# Reshaping a nanobody for a C_GCAxxG_C_C family protein

Our target was a C_GCAxxG_C_C family protein from Bacillota.

Target sequence: MSHIEKAKELRAIVTPHYNCAQAVVIPFAQEAGLTDEQAYNIARNFGAGMKMGSVCGGITGGLMVLGLFGVDDPATIKAYYKHFTDHHDGLLNCKDLLAVSAKKGEVKKTHCDGMVYEAIMAVETILKEKGKIA

Starting nanobody, numbered sequentially along the chain: QVQLQESGGGLVQPGGSLRLSCAASGFTISDFEMYWVRQAPEKGLEWVSVINSKKGTTYYADSVKGRFTVSRDNAKNTLYLQMNSLKPEDAAQYYCAKESTENPYSDELVRGQGTQVTVSS

Co-folded model of the target and the binder:
Amino acid sequence: MSHIEKAKELRAIVTPHYNCAQAVVIPFAQEAGLTDEQAYNIARNFGAGMKMGSVCGGITGGLMVLGLFGVDDPATIKAYYKHFTDHHDGLLNCKDLLAVSAKKGEVKKTHCDGMVYEAIMAVETILKEKGKIA
Amino acid sequence: QVQLQESGGGLVQPGGSLRLSCAASGFTISDFEMYWVRQAPEKGLEWVSVINSKKGTTYYADSVKGRFTVSRDNAKNTLYLQMNSLKPEDAAQYYCAKESTENPYSDELVRGQGTQVTVSS
């Protein structure tokens, strides 16, 4: 099962709730030496922009995955953030991204799921380039 | 006090149709994203459809696309789910749900008590 397919599965479940950070981290858990429960718990407070509308939980979930694979060099992290700012009008914060999404008439779930998938694809690209995954 | 009361469930043959209703009180349904979610036996609660608060744009789970239609009547403060071409796998307790206002950035939901849909086989 691909990382995206796993994330779609998690985001279809209403109870228990899988926030956007959890939905990014859990698909990579076994490859990174974590149980699903450990991944759930470490990302538990990062949904909804760390519960305060700060940096999108999909984006912070991706940072957690990169860190689990030992990827932390400044150039890579800068490029990771640039991917999102280039595609989202320079915005990174959950509150700002949701405001733009609502203005377009989108629903919160569809927006947040899209951010999850985008973050997973960005992380996959980086990890493959770094030789961390196949 | 937020209240959601679902109705319209019942027994239907495969390929049949049902229309579910959700009477809302304590809030105006057009101010919030409104959801239908369901729970099949031995399964977790999963989302089925959503209607946007302002424009009324609708989205559906892949498993129900083309068969189910969510709508609302703002004058009656009521949400509907038209279910066509029902399959045995659609049998579930169906819940109307409202986006939570506890955290405006969260996508968590608050649900009613549900109505049972049974598809005979």
């Amino acid at each position: 099962m691909s990382h995206i397919e796993k994330a779609k599965e998690l985001r279809a479940i209403v109870t228990p709730h899988y926030n956007c950070a959890q939905a990014v981290v859990i698909p990579f858990a076994q490859e990174a030496g974590l149980t699903d429960e450990q991944a759930y718990n470490i990302a538990r407070n990062f949904g909804a922009g760390m519960k305060m509308g700060s940096v999108c939980g999909g984006i912070t979930g991706g940072l957690m995955v990169l860190g689990l694979f030992g990827v932390d060099d400044p150039a890579t992290i800068k490029a990771y953030y640039k991917h999102f700012t280039d595609h989202h009008d320079g915005l990174l914060n959950c509150k700002d991204l949701l405001a733009v999404s609502a203005k377009k008439g989108e629903v919160k779930k569809t927006h947040c799921d899209g951010m999850v998938y985008e973050a997973i694809m960005a992380v996959e690209t980086i990890l493959k380039e770094k030789g961390k995954i196949a | 006090q937020v209240q959601l009361q679902e109705s319209g469930g019942g027994l239907v043959q495969p390929g049949g149709s049902l229309r579910l209703s959700c009477a809302a009180s304590g809030f105006t349904i057009s101010d919030f994203e409104m959801y239908w979610v369901r729970q099949a036996p031995e399964k977790g609660l999963e989302w089925v459809s959503v209607i946007n608060s302002k424009k009324g744009t609708t989205y559906y789970a892949d498993s129900v696309k083309g068969r189910f239609t969510v709508s609302r009547d703002n004058a009656k403060n009521t949400l509907y789910l038209q279910m066509n071409s029902l399959k045995p796998e659609d049998a579930a307790q169906y819940y109307c749900a409202k986006e939570s206002t506890e955290n405006p950035y969260s996508d968590e939901l608050v649900r009613g008590q549900g109505t049972q849909v049974t598809v005979s086989s």

Every structure and binding change here was predicted by computation, not observed in an experiment.

## 1. E33→I + Y59→W

The predicted interaction between the target and the E33→I + Y59→W variant was essentially unaffected. In the binder's CDR2, the larger tryptophan kept tyrosine's contact with target V107 and also reached K109 and T110. In CDR1, however, isoleucine could not reproduce glutamate's hydrogen bond to the backbone of target K108, and binder E99 lost its salt bridge to that lysine. Gains and losses may have cancelled. The starting design remained our template, the best design so far.

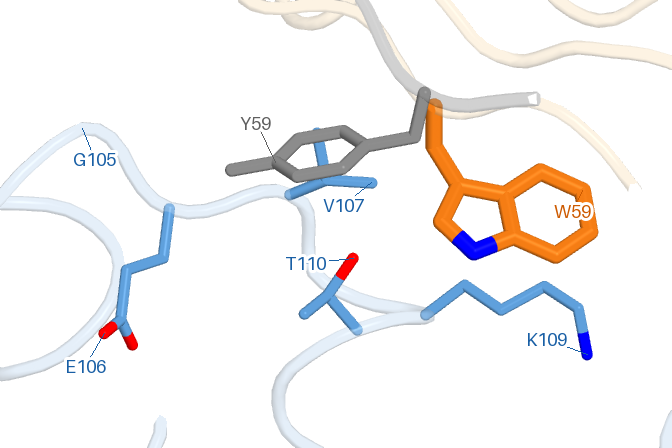
Y59→W near target V107, K109 and T110, with the old side chain in gray, the new one in orange and target residues in blue. Here and below, any dashes link polar atoms that lie close in one sampled model; only those that persist from model to model count as bonds in the text.

## 2. K55→E + Y105→V

It seemed that K55→E + Y105→V, when placed in the template, was unfavorable to predicted binding. The binder's Y105, in CDR3, had spread across target A48, M52, G53, C94, K95 and L98; the smaller valine reached only A48, G53 and C94. Meanwhile, reversing the charge at CDR2 position 55 left little contact with target G105. Either loss of packing could have mattered, and neither replacement was kept.

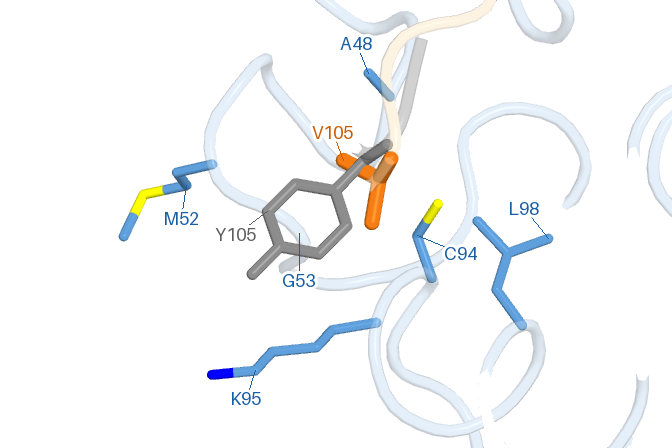
Y105→V beside target A48, M52, G53, C94, K95 and L98.

## 3. P104→V + E108→R

P104→V + E108→R was predicted to leave the nanobody less able to bind the target. Both replacements sat in CDR3. The backbone hydrogen bond from binder position 104 to target K108 disappeared, perhaps because proline had been holding the loop in shape. And where binder E108 had rested against target H17, arginine found no lasting partner. The template stayed as it was.

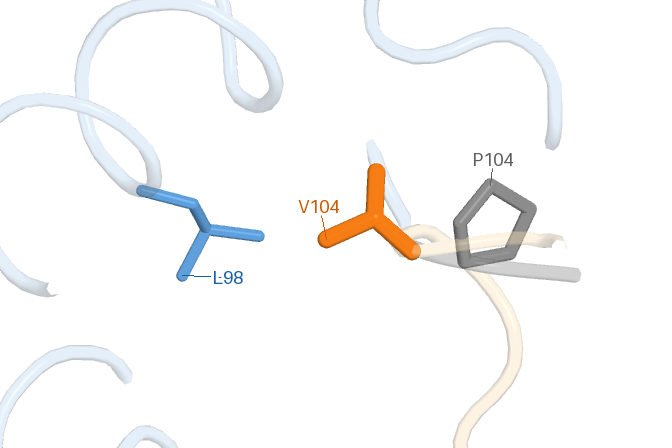
P104→V shown with target L98.

## 4. E33→F + E99→D

As for E33→F + E99→D, this candidate was modelled as binding more loosely. The shorter aspartate in CDR3 still formed a salt bridge with target K108. Phenylalanine, though, gave up glutamate's hydrogen bond to that residue's backbone, and binder Y35 and Y59 came away from target K109 and V107, respectively. A bulky ring at position 33 may have disturbed its neighbors, although the pair left that unproven. We moved on with the same template.

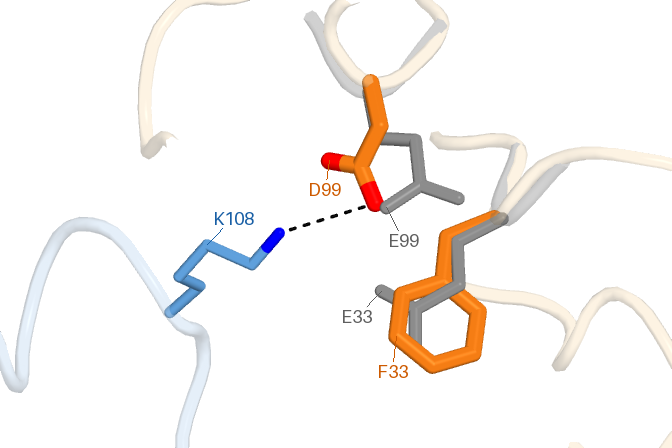
E33→F + E99→D around target K108, with the old binder laid onto the new pose.

## 5. F32→Y + T101→D + D107→E

The computed interaction with the target benefited from F32→Y + T101→D + D107→E. Of these binder positions, only 107, in CDR3, made steady contact. Glutamate preserved aspartate's salt bridge to target R11 and hydrogen bond to H17, while its packing shifted from target K108 to H17. Binder T57 also gained a hydrogen bond to the backbone of target G105, though some contacts elsewhere were lost.

The longer acid may have fitted this site more comfortably, but Y32 in CDR1 and D101 in CDR3 could have helped indirectly. All three went into the new template.

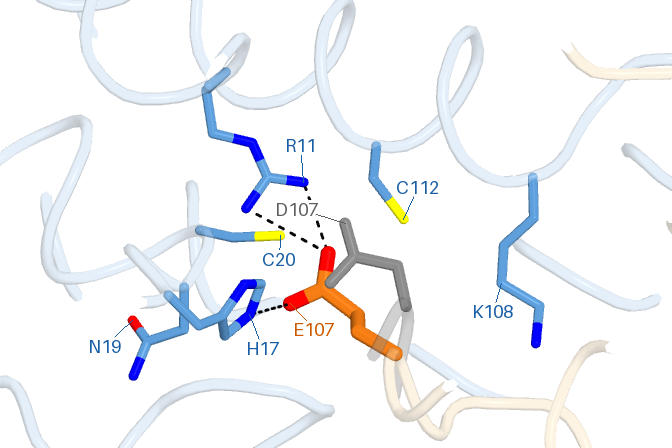
D107→E among target R11, H17 and K108.

## 6. S53→P + E107→F

Placed in that template, S53→P + E107→F appeared strongly unfavorable to predicted binding. Phenylalanine lay against target H17, K108, K109 and C112, but it could not supply the salt bridge to R11 or the hydrogen bond to H17. Binder position 53 had no steady contact before or after, yet proline restricts the backbone and might have strained CDR2. This candidate could not separate those explanations, and it was set aside.

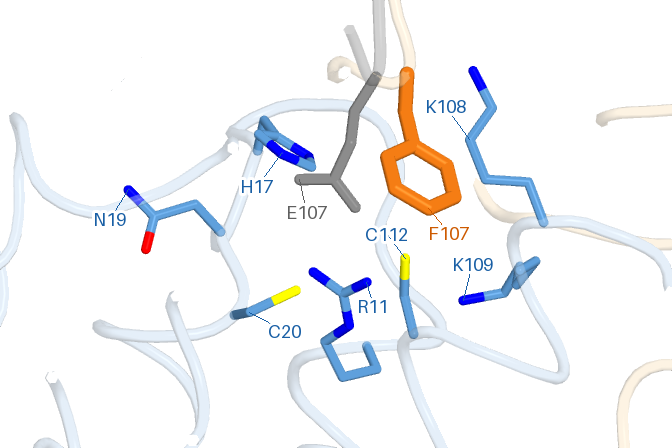
E107→F with target R11, H17, K108, K109 and C112.

## 7. N103→M + Y105→G

N103→M + Y105→G was expected to leave the nanobody about as able to bind as before. Removing the tyrosine ring erased most of its packing on target A48, M52, G53, C94 and K95. But methionine, nearby in CDR3, settled against target K51, whereas asparagine had only grazed K108, and binder P104 picked up target K95. The loop may have compensated by redistributing its contacts. With no clear gain, the template was unchanged.

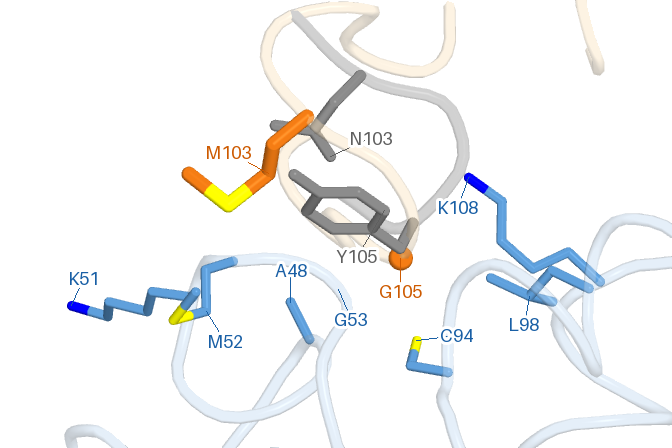
N103→M + Y105→G near target A48, K51, M52, G53 and C94.

## 8. E99→D + E102→K

Turning to E99→D + E102→K, the prediction was tighter binding. Aspartate kept the salt bridge to target K108, and position 102 had no steady contact with either charge, so the local contacts offered little explanation. The gains came outside CDR3: binder V37 met target V14, binder N52 met target G105, and binder K55 hydrogen-bonded to the backbone of target K104. Binder Y105, meanwhile, let go of target C94 and K95. The nanobody may have settled a little differently as a whole. Both replacements were carried forward.

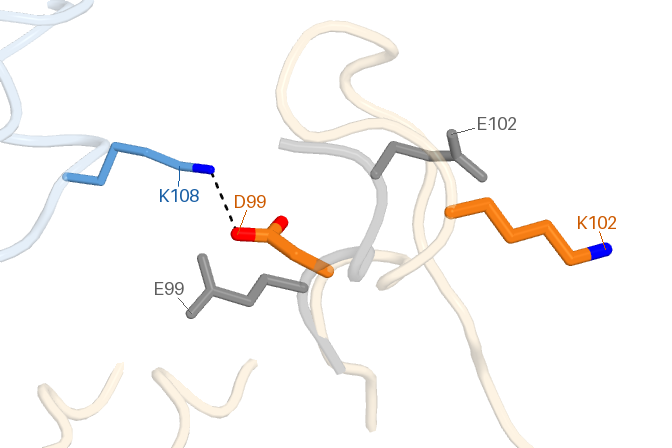
E99→D + E102→K shown with target K108.

## 9. Y35→N + V50→I + Y59→N

The modelled interaction between the target and the Y35→N + V50→I + Y59→N variant suffered. In CDR2, isoleucine extended from target V107 to K109, while N59 traded the ring's packing on K109 for a hydrogen bond to target T110. In CDR1, N35 made no stable contact. Framework W47 also lost target A12 and V14, and binder D99 lost its salt bridge. Removing two aromatic side chains may have deprived W47 of support. We kept the template.

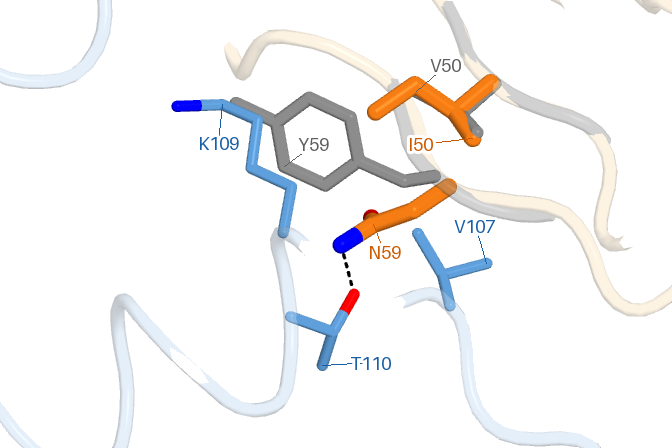
V50→I + Y59→N beside target V107, K109 and T110.

## 10. N52→K + D99→E

It seemed from the prediction that N52→K + D99→E was highly unfavorable to binding. Lysine retained the hydrogen bond to the backbone of target E106 and touched more of that loop, but its CDR2 neighbor K55 lost its hold on target K104 and G105. A long, positive side chain may have crowded or repelled K55. The return to glutamate at binder position 99 preserved the salt bridge to target K108, though it may also have undone part of the earlier gain. Neither replacement stayed.

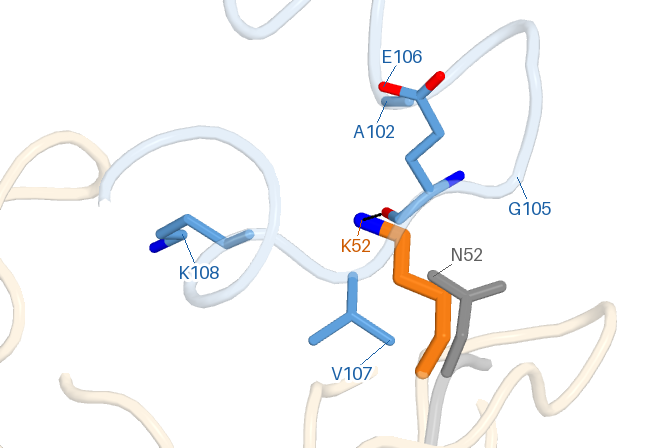
N52→K against target G105, E106 and V107.

## 11. T57→Y + D99→N + Y105→W

T57→Y + D99→N + Y105→W was computed to leave the nanobody far less able to bind. In CDR2, tyrosine touched target G105 but lacked threonine's hydrogen bond to its backbone, and binder N52 and K55 lost their hydrogen bonds too. Neutral N99 could not form a salt bridge with target K108, while W105 covered much the same patch as tyrosine. The unravelling of CDR2's hydrogen bonds was a plausible cause, though no single replacement could be blamed. The template stood.

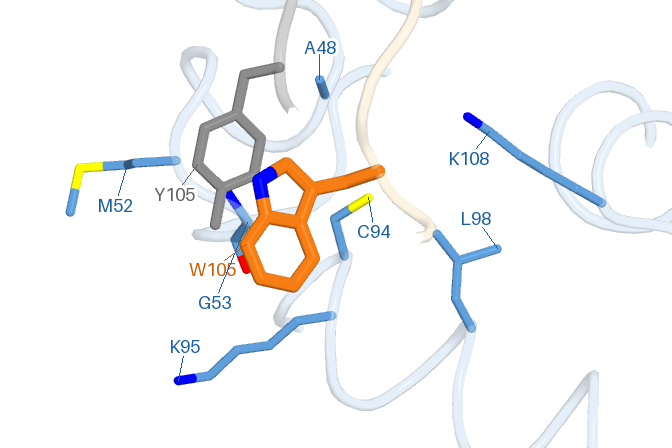
Y105→W near target A48, M52, G53 and K95, with the old binder laid onto the new pose.

## 12. Y59→Q + E107→L

With Y59→Q + E107→L, the nanobody was predicted to bind much more loosely. Binder Y59 had lain across target V107 and K109, whereas glutamine merely brushed T110. Binder E107 had hydrogen-bonded to target H17, whereas leucine made no consistent contact at all. Two separate parts of the interface thinned at once, which could account for the size of the drop. Both replacements were discarded.

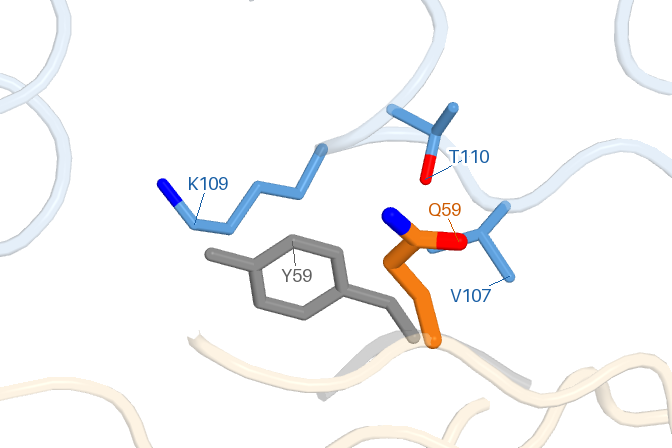
Y59→Q next to target V107, K109 and T110.

## 13. T28→L + E107→F

The predicted interaction between the target and the T28→L + E107→F variant benefited. Phenylalanine gave up the hydrogen bond to target H17 but nestled against both H17 and V14, reasonable partners for a flat, nonpolar ring. Position 28, in CDR1, stayed off the interface, and binder D99 lost its salt bridge to target K108. This candidate became the template.

Recall that E107→F also appeared in candidate 6. The proline there might have caused the trouble, but the template and the ring's contacts differed too, and an indirect contribution from L28 here could not be excluded.

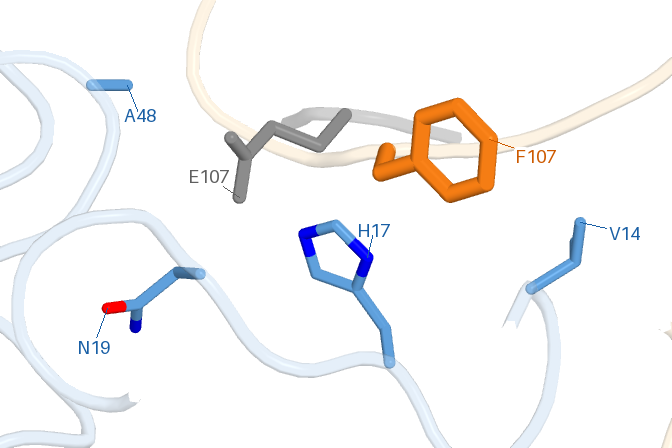
E107→F with target V14, H17, N19 and A48.

## 14. Y105→R + L109→I

In the new template, Y105→R + L109→I looked very unfavorable to modelled binding. Tyrosine had covered target K51, M52 and G53; arginine kept only K51, bringing a positive charge near another. At CDR3 position 109, isoleucine skimmed target V14 just as leucine had. That made position 105 the likelier source of the loss, which came despite a restored salt bridge from binder D99 to target K108. Nothing was carried forward.

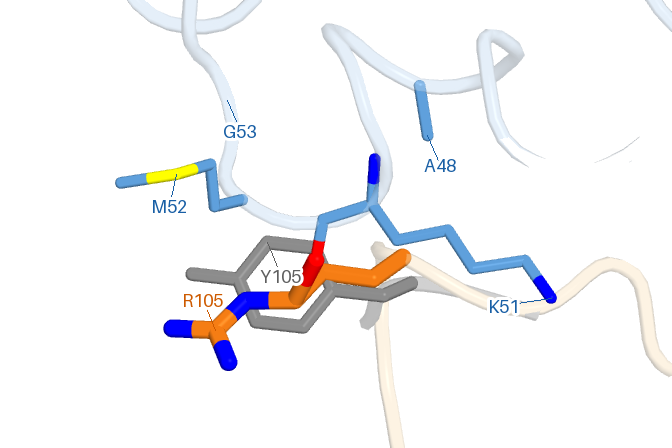
Y105→R beside target A48, K51, M52 and G53.

## 15. T58→S + Y105→F + F107→L

T58→S + Y105→F + F107→L was expected to leave the nanobody less able to bind. Binder F105 held target K51, M52 and G53 without tyrosine's hydroxyl, and CDR2 position 58 remained marginal. The conspicuous change was at binder position 107, where leucine lost the ring's contacts with target V14 and H17. As in candidate 12, a branched hydrophobic side chain seemed a poor match for that site. The template was retained.

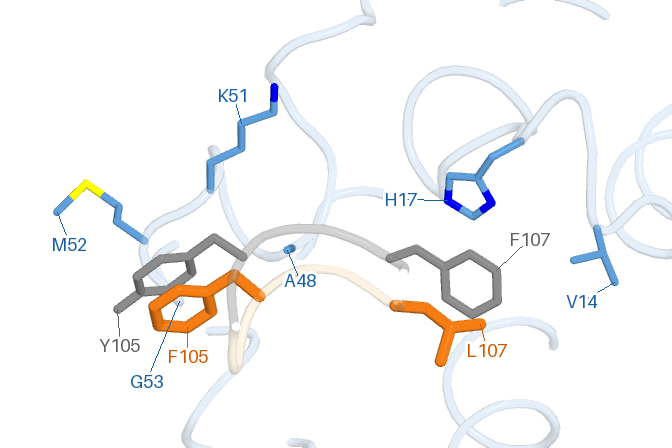
Y105→F + F107→L with target V14, H17, K51, M52 and G53.

## 16. N52→G + Y105→K

As for N52→G + Y105→K, predicted binding was far looser. Glycine removed the CDR2 side chain that had touched target G105 and hydrogen-bonded to the backbone of E106. In CDR3, lysine reached target K51 and M52 but not G53, and like arginine it placed a positive charge near K51. Both changes could have contributed, and neither was kept.

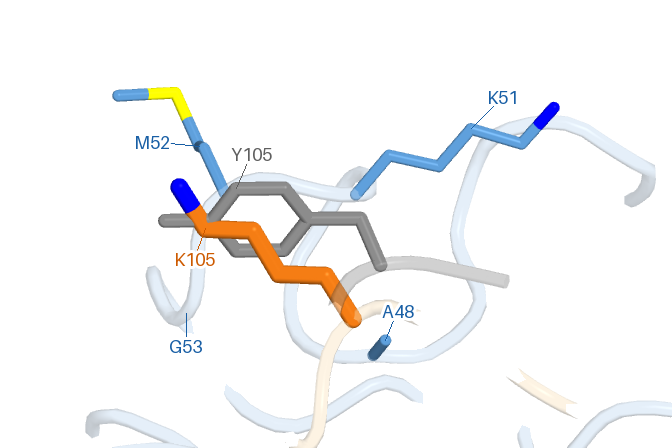
Y105→K near target A48, K51, M52 and G53.

## What the target asked of a binder

The best design overall was candidate 13, with far better predicted binding than the start. It carried T28→L + F32→Y + E99→D + T101→D + E102→K + D107→F.

Final sequence: QVQLQESGGGLVQPGGSLRLSCAASGFLISDYEMYWVRQAPEKGLEWVSVINSKKGTTYYADSVKGRFTVSRDNAKNTLYLQMNSLKPEDAAQYYCAKDSDKNPYSFELVRGQGTQVTVSS

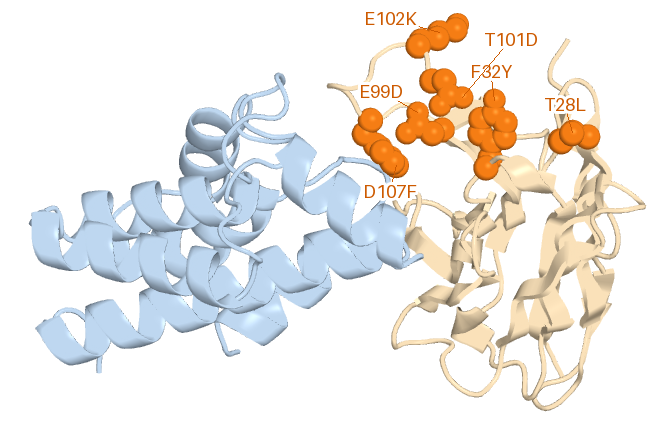
The whole final complex, with the target in pale blue, the binder in pale orange and side chains that differ from the start as orange spheres.

Its interface was confidently modelled and rested on three patches. The first was the target's stretch from K103 to K109. Binder E33, N52, K54, K55 and T57 hydrogen-bonded to its backbone, while binder V50 and Y59 covered target V107. Here the predictions favored compact polar residues at 52 and 57 and an aromatic ring at 59. An acid remained at binder position 99, but its salt bridge proved dispensable.

The second patch ran from target A12 to H17. Framework V37, L45 and W47 gathered around target V14, with L45 and W47 adding backbone hydrogen bonds. At binder position 107, improved designs carried either a glutamate that hydrogen-bonded to target H17 or a phenylalanine that spanned V14 and H17.

The third, target K51 to G53, was covered by binder Y105. The predictions favored keeping that tyrosine, whose removal was tolerated only in the candidate pairing glycine with M103.

They disfavored candidates with a positive charge at binder position 105, leucine at 107, an amide at 59, lysine or glycine at 52, or proline at 53. Because replacements always came in groups, each of these preferences remained an inference from the combinations tried.